Client: The target is an asparagine synthetase domain-containing protein from Nitrososphaerota: MWVHEITASLYDLKQALYDTVSENVPESQIAVAFSGGVDSSLLAKICQDLGKKLVLITVGFPGSHDIRFAKGLAFKMGIEHSIFEIDYSDFQENLRRVRQAMKCENTSHIENCIAYFYISKLTMQNGLSIVVSANGCDELFCGYDGYRMAYGGGESAIVKLMDEKIANELALVEEIAKVAEQFGVLVKQPFLSHKFVEFAKTIPIDQKIKGSYDMTRKHLLRQVALSIGVPTESAMKPKKALQYGSLIHKYFKK

The starting minibinder is: MKIKLKKKGKEITVEIPKIKTYDEAQKFLSDLAKEGVDLDDVSEENWELFLYAISLYLKRYLR

A model of the two together, with the target as the first chain:
């Protein structure tokens, strides 16, 4: 019998996640960019298990889903939580500053950079210089809805989309770094490290996405999250249900 | 336990089965999507009911 034991894959991913955070985030006191989705909750739990003193950082407009959802999860996980509610007038001026610092006109990149402007500001205000994000998980584990659309094209279509998404995310990381530097903050993305990306690409596609009707995806990642104690409401909630949870997208276009 | 969902714009009531494993939870959601249920338009209250229902059976896998 050859290699594809589900138990072995679960254990191997779990070890890779812990090793990746340990190797790339040596700091003992950090912030974690936290939406309450499975990726950020998994990262927060790993950092906690590694003995770090951490502050969860959530940003959004008043009334945003991310703020409400994240509060419940941070409480259940017993982790210190800091929240920034964005003022619309402050947002427009800060968006202008972010646009001026960026060379890219990609709307998705600009939305991420303004989010990381506020995340970095709140990190600094908490007396911290390091914030860690779970960026990469959606790319590597088929989290984006576009992977469902590509599923009918077979594994080659999935792999092609994944390579495109990873390249796009790596370019975004460079822009995020420029924005965060303004606050003396370094944003770390351990799951985009070359070593972890190469490992994650070896995981069979059917451990990530099971079909064009797969509304949750990221299956092996969610199973690791459950196994280490991430609350069920975070580990099981579909990616689509967390879409636009900060309300930044709503206010961005005007 | 029952939740209210939308299928082709019409409200339907769906009974949540006893879900004992991760794979059973994902199959339930996948089957609803295949039948045309709009999982993008599920209220937070109904998501909480679903997550509560599956957490009753998954607790031993979280320890």
């Amino acid at each position: 019998m050859w290699v594809h034991e589900i138990t072995a894959s679960l254990y191997d991913l779990k070890q890779a996640l812990y090793d990746t955070v340990s190797e790339n985030v040596p700091e003992s006191q950090i912030a974690v960019a936290f939406s309450g989705g499975v990726d950020s909750s998994l990262l927060a739990k790993i950092c906690q298990d590694l003995g770090k003193k951490l502050v969860l950082i959530t940003v959004g407009f008043p009334g945003s889903h991310d703020i409400r959802f994240a509060k419940g999860l941070a409480f259940k996980m017993g982790i210190e939580h800091s929240i920034f509610e964005i003022d619309y007038s402050d947002f427009q001026e800060n968006l202008r500053r972010v646009r001026q610092a960026m060379k890219c006109e990609n709307t998705s990149h600009i939305e991420n950079c303004i989010a990381y402007f506020y995340i970095s500001k709140l990190t600094m205000q908490n007396g911290l210089s390091i914030v860690v994000s779970a960026n990469g998980c959606d790319e590597l584990f088929c989290g984006y809805d576009g992977y469902r659309m590509a599923y009918g094209g077979g594994e080659s279509a999935i792999v092609k989309l994944m390579d495109e998404k990873i390249a796009n995310e790596l370019a975004l990381v460079e822009e995020i770094a420029k924005v965060a530097e303004q606050f003396g903050v370094l944003v770390k993305q351990p799951f985009l490290s070359h070593k972890f990306v190469e490992f994650a690409k070896t995981i069979p596609i059917d451990q990530k996405i099971k079909g064009s009707y797969d509304m949750t995806r990221k299956h092996l990642l969610r199973q690791v999250a459950l196994s280490i104690g991430v609350p069920t409401e975070s580990a099981m909630k579909p990616k689509k249900a967390l879409q636009y949870g900060s309300l930044i997208h709503k206010y961005f276009k005007k | 336990m029952k939740i209210k969902l939308k299928k082709k714009g019409k409200e339907i009531t769906v009974e949540i089965p006893k879900i004992k494993t991760y794979d059973e939870a994902q199959k339930f959601l996948s089957d609803l999507a295949k039948e045309g249920v709009d999982l993008d338009d599920v209220s937070e209250e109904n998501w909480e009911l679903f997550l509560y229902a599956i957490s009753l059976y998954l607790k031993r896998y979280l320890r």

Consultant: Every structure and binding change here is a computational prediction, unconfirmed by measurement.

Client: Is the binder substitution Y61→F predicted to improve binding, or is it a liability?

Consultant: Neither; it looks neutral, so the starting design remains the incumbent. Loop residue Y61 only grazes target L226 and S227, and phenylalanine makes no lasting contact, suggesting that the hydroxyl contributes little.

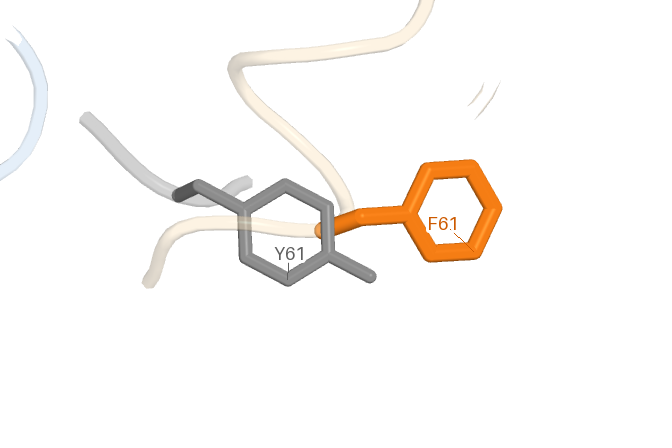
Y61→F, with the old binder overlaid on the new pose, shows the old side chain in gray and the new in orange; target residues, blue elsewhere, are too distant to appear. Dashes in these pictures mark polar contacts in a single prediction; some don't hold up in repeat predictions, and the text doesn't count them.

Client: What is the expected outcome of Y22→E + E44→S relative to the incumbent?

Consultant: Binding is likely impaired. In helix 1, Y22 hydrogen-bonds to target H219 and lies against R222, Q223, L226 and M236. In helix 2, E44 hydrogen-bonds to target H65 and forms a salt bridge with K237. Smaller replacements may forfeit these contacts, but this candidate cannot be placed reliably.

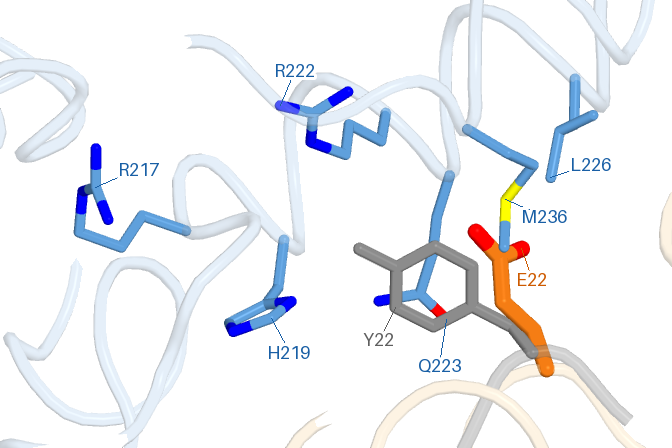
Y22→E is overlaid on the earlier pose beside target H219, R222 and M236.

Client: Might Y22→F + Q26→Y be expected to bind more poorly?

Consultant: Yes, poorer binding is expected, with an uncertain pose. Phenylalanine lacks a hydroxyl to offer target H219, while a bulky ring replaces helix 1's Q26, which hydrogen-bonds to target T216. Either change could be responsible.

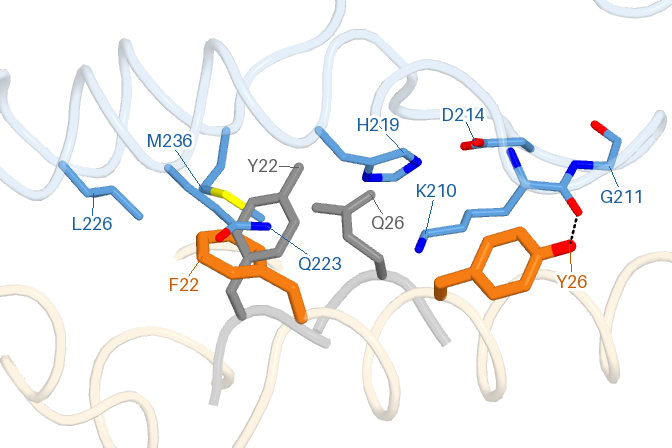
Y22→F + Q26→Y appears with target D214, H219, Q223 and M236.

Client: Suppose K34→L + E44→D were introduced. What would happen to binding?

Consultant: It is predicted to weaken. K34 in helix 1 rests against target Y213, and leucine removes its charge and some reach. Aspartate keeps E44's charge on a shorter arm. No dependable pose emerges, and the effects cannot be separated.

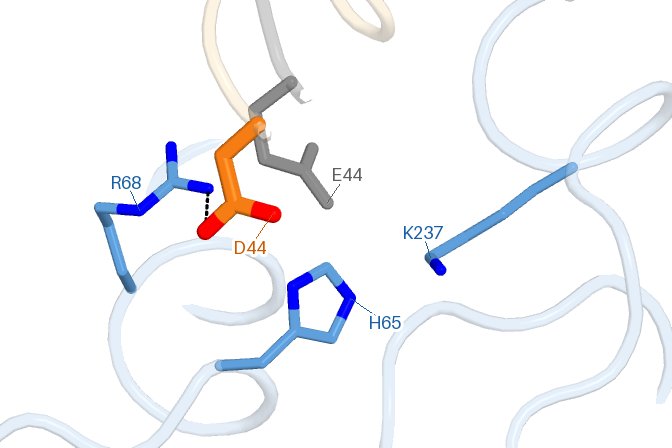
E44→D is shown near target H65, R68 and K237.

Client: Is predicted binding enhanced by Y22→L + L39→I?

Consultant: No, diminished. The binder loses its ring at 22, and the loop side chain touching target M215 changes its branching. The new contacts are unresolved.

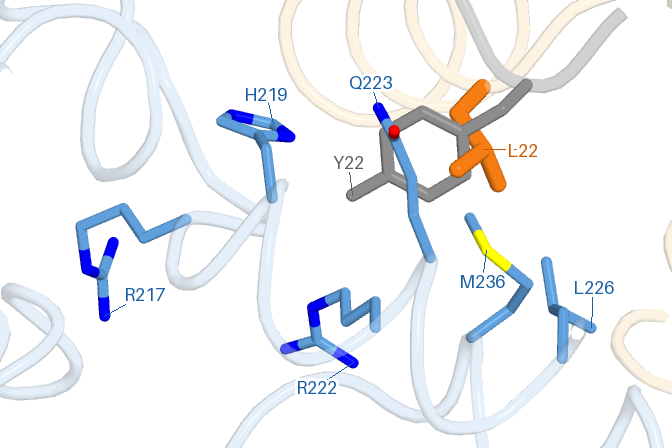
Y22→L appears among target H219, R222, Q223 and M236.

Client: Does Y22→L alone improve modelled binding, or is it a liability?

Consultant: It's a liability, again without a reliable pose. This isolates position 22: hydrophobicity alone apparently cannot replace tyrosine's broad ring and its hydrogen bond to target H219.

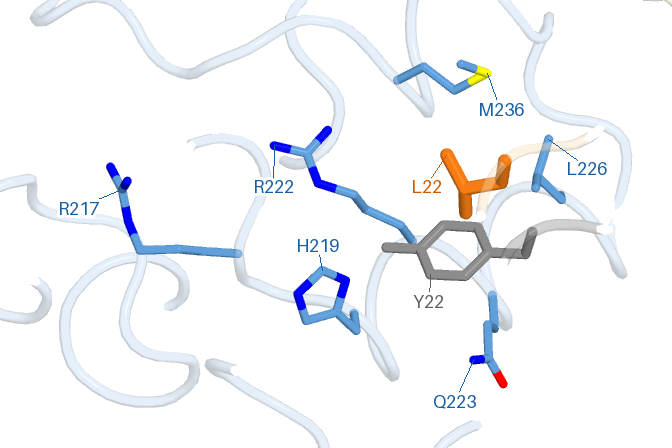
Y22→L is drawn with target H219, L226 and M236.

Client: What should I expect from Y22→S + L51→R?

Consultant: Impaired binding is predicted, with no trustworthy placement. Serine is probably too small to fill Y22's site, and arginine puts a charge where helix 2's L51 meets target E233 and M236. Both may contribute.

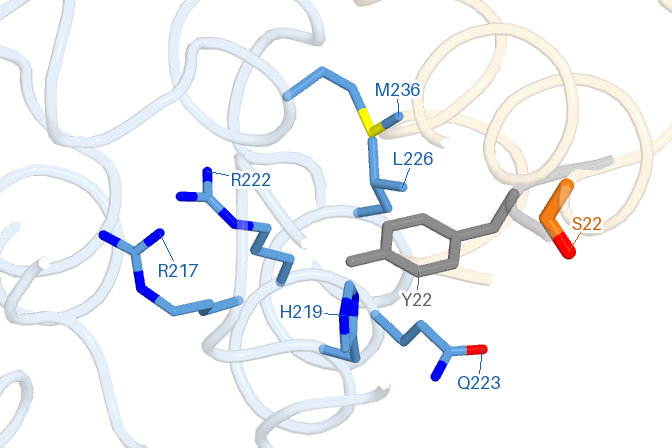
Y22→S is superimposed on the earlier pose near target H219, R222 and Q223.

Client: Might L51→M be expected to bind more poorly?

Consultant: No; predicted binding is similar, and the incumbent stays. Methionine keeps leucine's contacts with target E233 and M236 and adds T232. A flexible hydrophobic side chain seems acceptable here, without offering an advantage.

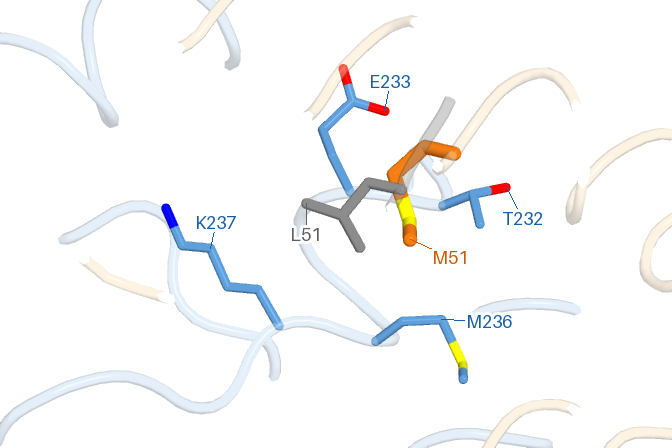
L51→M is shown beside target T232, E233 and M236.

Client: Suppose the binder carried Y22→F + E44→M. What would happen?

Consultant: Binding would be expected to weaken. Both substitutions remove polar groups, plausibly costing the bonds to target H219, H65 and K237, though the pose is too uncertain to show this.

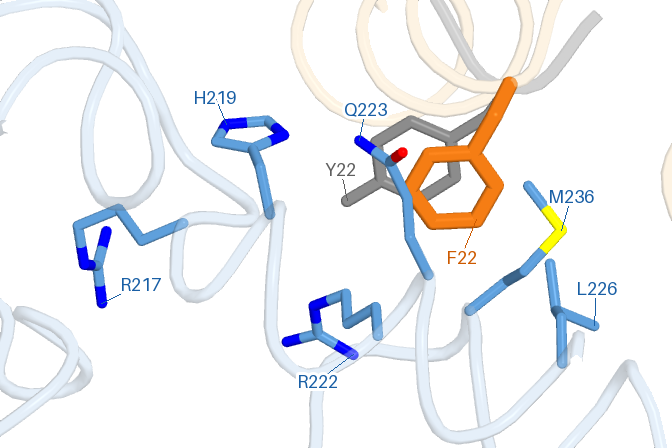
Y22→F appears with target H219, R222 and M236.

Client: Is computed binding enhanced by L39→F?

Consultant: No, essentially unaltered, so it is not kept. This loop position trades target M215 for P238, apparently one nonpolar contact for another of similar value.

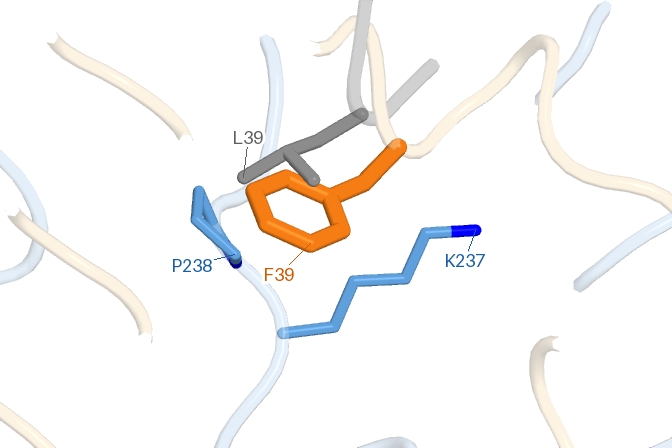
L39→F, with the old binder overlaid on the new pose, is shown near target K237 and P238.

Client: Does K34→E + L62→F help predicted binding, or hurt it?

Consultant: Neither; the starting design remains the incumbent. E34 still touches target Y213 despite the charge reversal, and loop residue F62 adds target S227 to leucine's L226 contact. The pose shifts, giving binder S30 hydrogen bonds to the target backbone while binder L39, W47 and L51 lose contacts. Gains and losses may cancel.

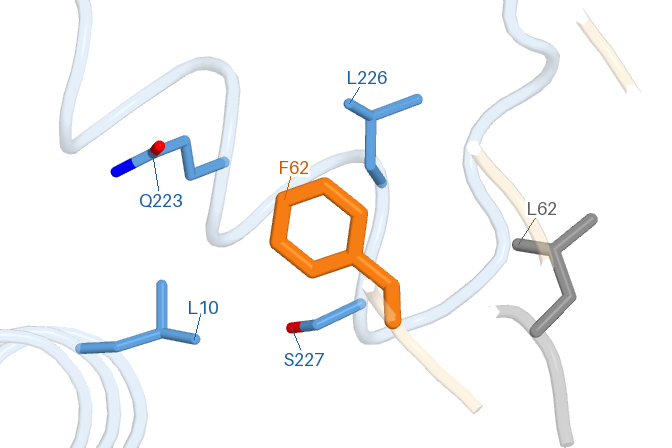
L62→F is drawn beside target Q223, L226 and S227.

Client: What is the expected outcome of D23→W + I54→V?

Consultant: Predicted binding is greatly improved, and this candidate becomes the incumbent. D23 in helix 1 has no stable target contact, whereas tryptophan lies against target K210 and H219. In helix 2, the smaller V54 keeps target M236 but loses T232. The pose shifts, with binder S30 hydrogen-bonding to target Y213's backbone and binder L58 reaching target L226. Surface buried by the large indole is a plausible explanation, but neither substitution is tested alone.

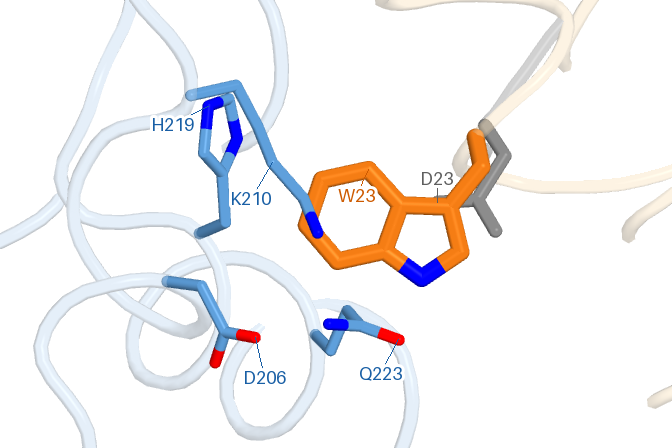
D23→W appears with target D206, K210, H219 and Q223.

Client: Might adding Q26→H be expected to weaken binding?

Consultant: No; it is predicted to bind better and is carried forward. Glutamine's hydrogen bond to target T216 gives way to one from histidine to D214, while contact with target H219 persists. A compact ring that can donate a hydrogen bond may suit that acidic partner.

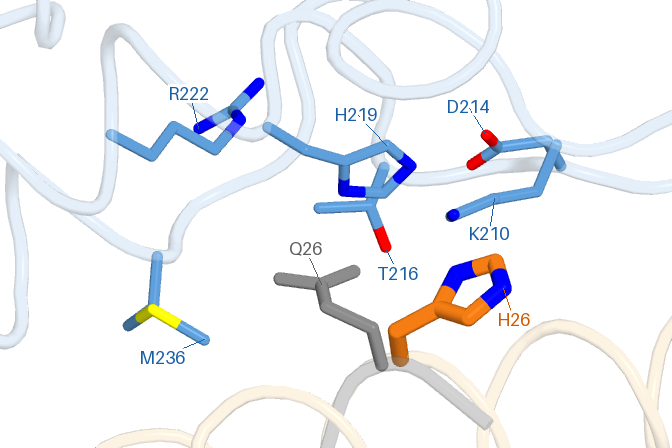
Q26→H is shown among target D214, T216 and H219.

Client: Suppose L39→P were introduced. What would happen?

Consultant: Predicted binding would weaken sharply. Proline touches target M215 just as leucine does, so the contacts do not explain it. Its constrained backbone may suit the binder's loop poorly.

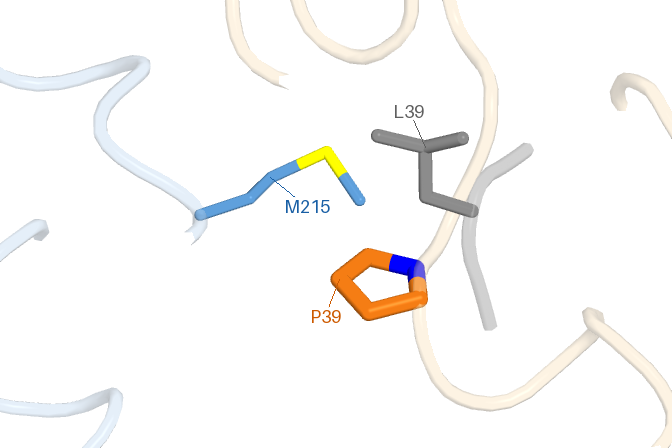
L39→P is drawn next to target M215.

Client: Is modelled binding enhanced by K59→N?

Consultant: No, essentially unaltered, and the incumbent stands. Loop residue K59 has no persistent target partner, and asparagine only brushes target T232, so the position seems peripheral.

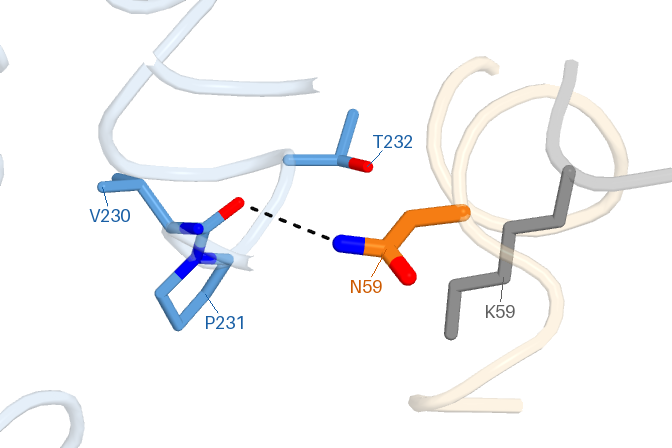
K59→N appears near target V230, P231 and T232.

Client: Does L39→F + L51→F improve predicted binding, or is it a liability?

Consultant: It's a liability. F39 retains target M215, and F51 adds target T232 to E233, M236 and K237. However, binder H26 and S30 lose their hydrogen bonds to target D214 and Y213. The combined bulk may nudge helix 1 out of place.

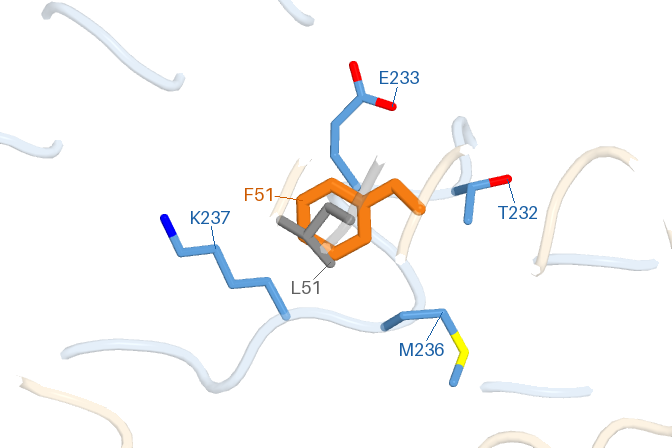
L51→F is shown with target T232, E233, M236 and K237.

Client: How is S30→M + E44→K expected to compare with the incumbent?

Consultant: Binding is predicted to be severely impaired, with no credible pose. Methionine lacks the hydroxyl that helix 1's S30 offers target Y213's backbone. Lysine puts a positive charge where E44 pairs with target K237. Either could be costly.

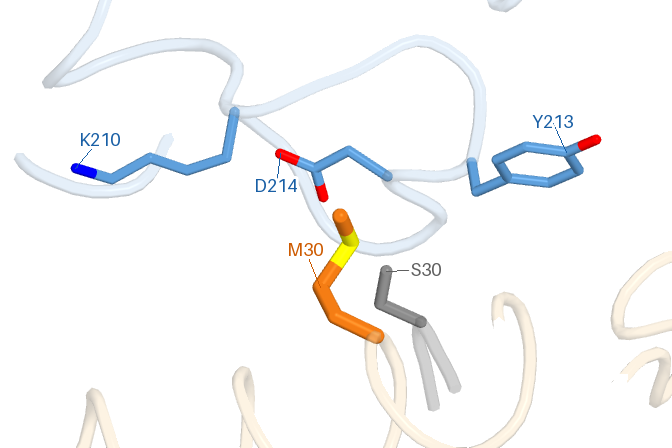
S30→M is drawn beside target K210, Y213 and D214.

Client: Might D40→N + E44→D be expected to bind more poorly?

Consultant: No; better binding is predicted, making this the incumbent. Loop residue 40 exchanges contact with target K240 for a hydrogen bond to D145, an acid that a neutral amide should approach more easily. D44 still touches target H65 but loses E44's hydrogen bond and salt bridge, while binder E48 now hydrogen-bonds to H65. E44→D also appears in a losing pair, so it cannot be credited alone.

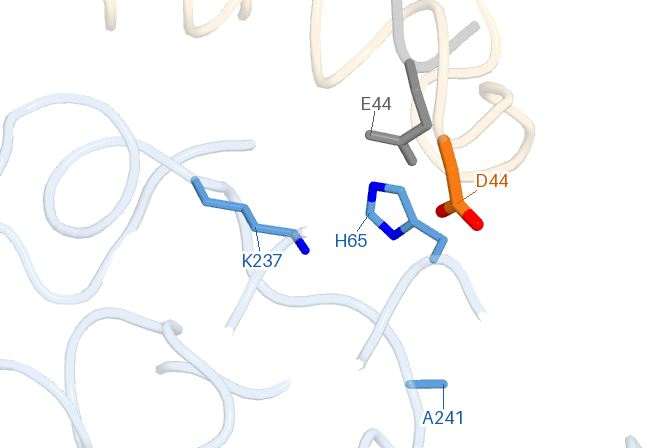
E44→D appears with target H65, K237 and A241.

Client: Which design is best overall?

Consultant: The one carrying D23→W + Q26→H + D40→N + E44→D + I54→V. It has a confidently modelled interface and is predicted to bind far better than the start: MKIKLKKKGKEITVEIPKIKTYWEAHKFLSDLAKEGVDLNDVSDENWELFLYAVSLYLKRYLR

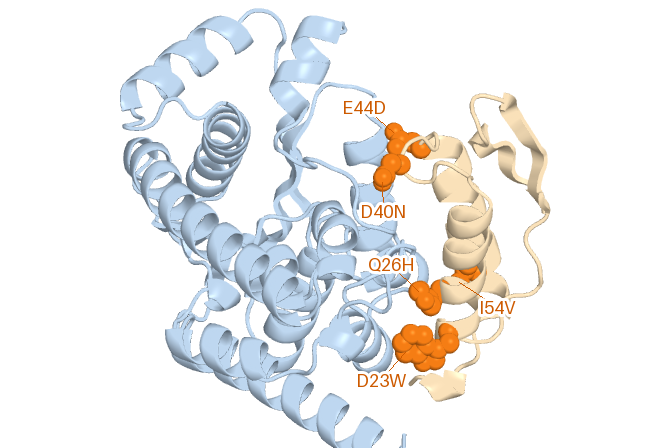
The final complex shows the target in pale blue and the binder in pale orange, with side chains that differ from the start as orange spheres.

Client: What does this target want from a binder?

Consultant: The predictions favor an aromatic cluster around target H219: binder Y22 with its ring and hydroxyl, W23 reaching target K210, and H26 hydrogen-bonding to target D214 and T216. Small, polar S30 suits the backbone of target Y213.

Further along, they favor leucine or methionine at binder 51 against target M236, and leucine at 39 against target M215. Valine serves at 54, though it is seen only alongside W23. The polar edge pairs binder N40 with target D145 and acidic D44 and E48 with target H65, while E48 also forms a salt bridge with target R68.

They argue against replacing Y22, since every candidate that does so fares worse, and against proline at 39. On evidence from paired substitutions only, they also disfavor phenylalanine at both 39 and 51, and methionine at 30 together with lysine at 44.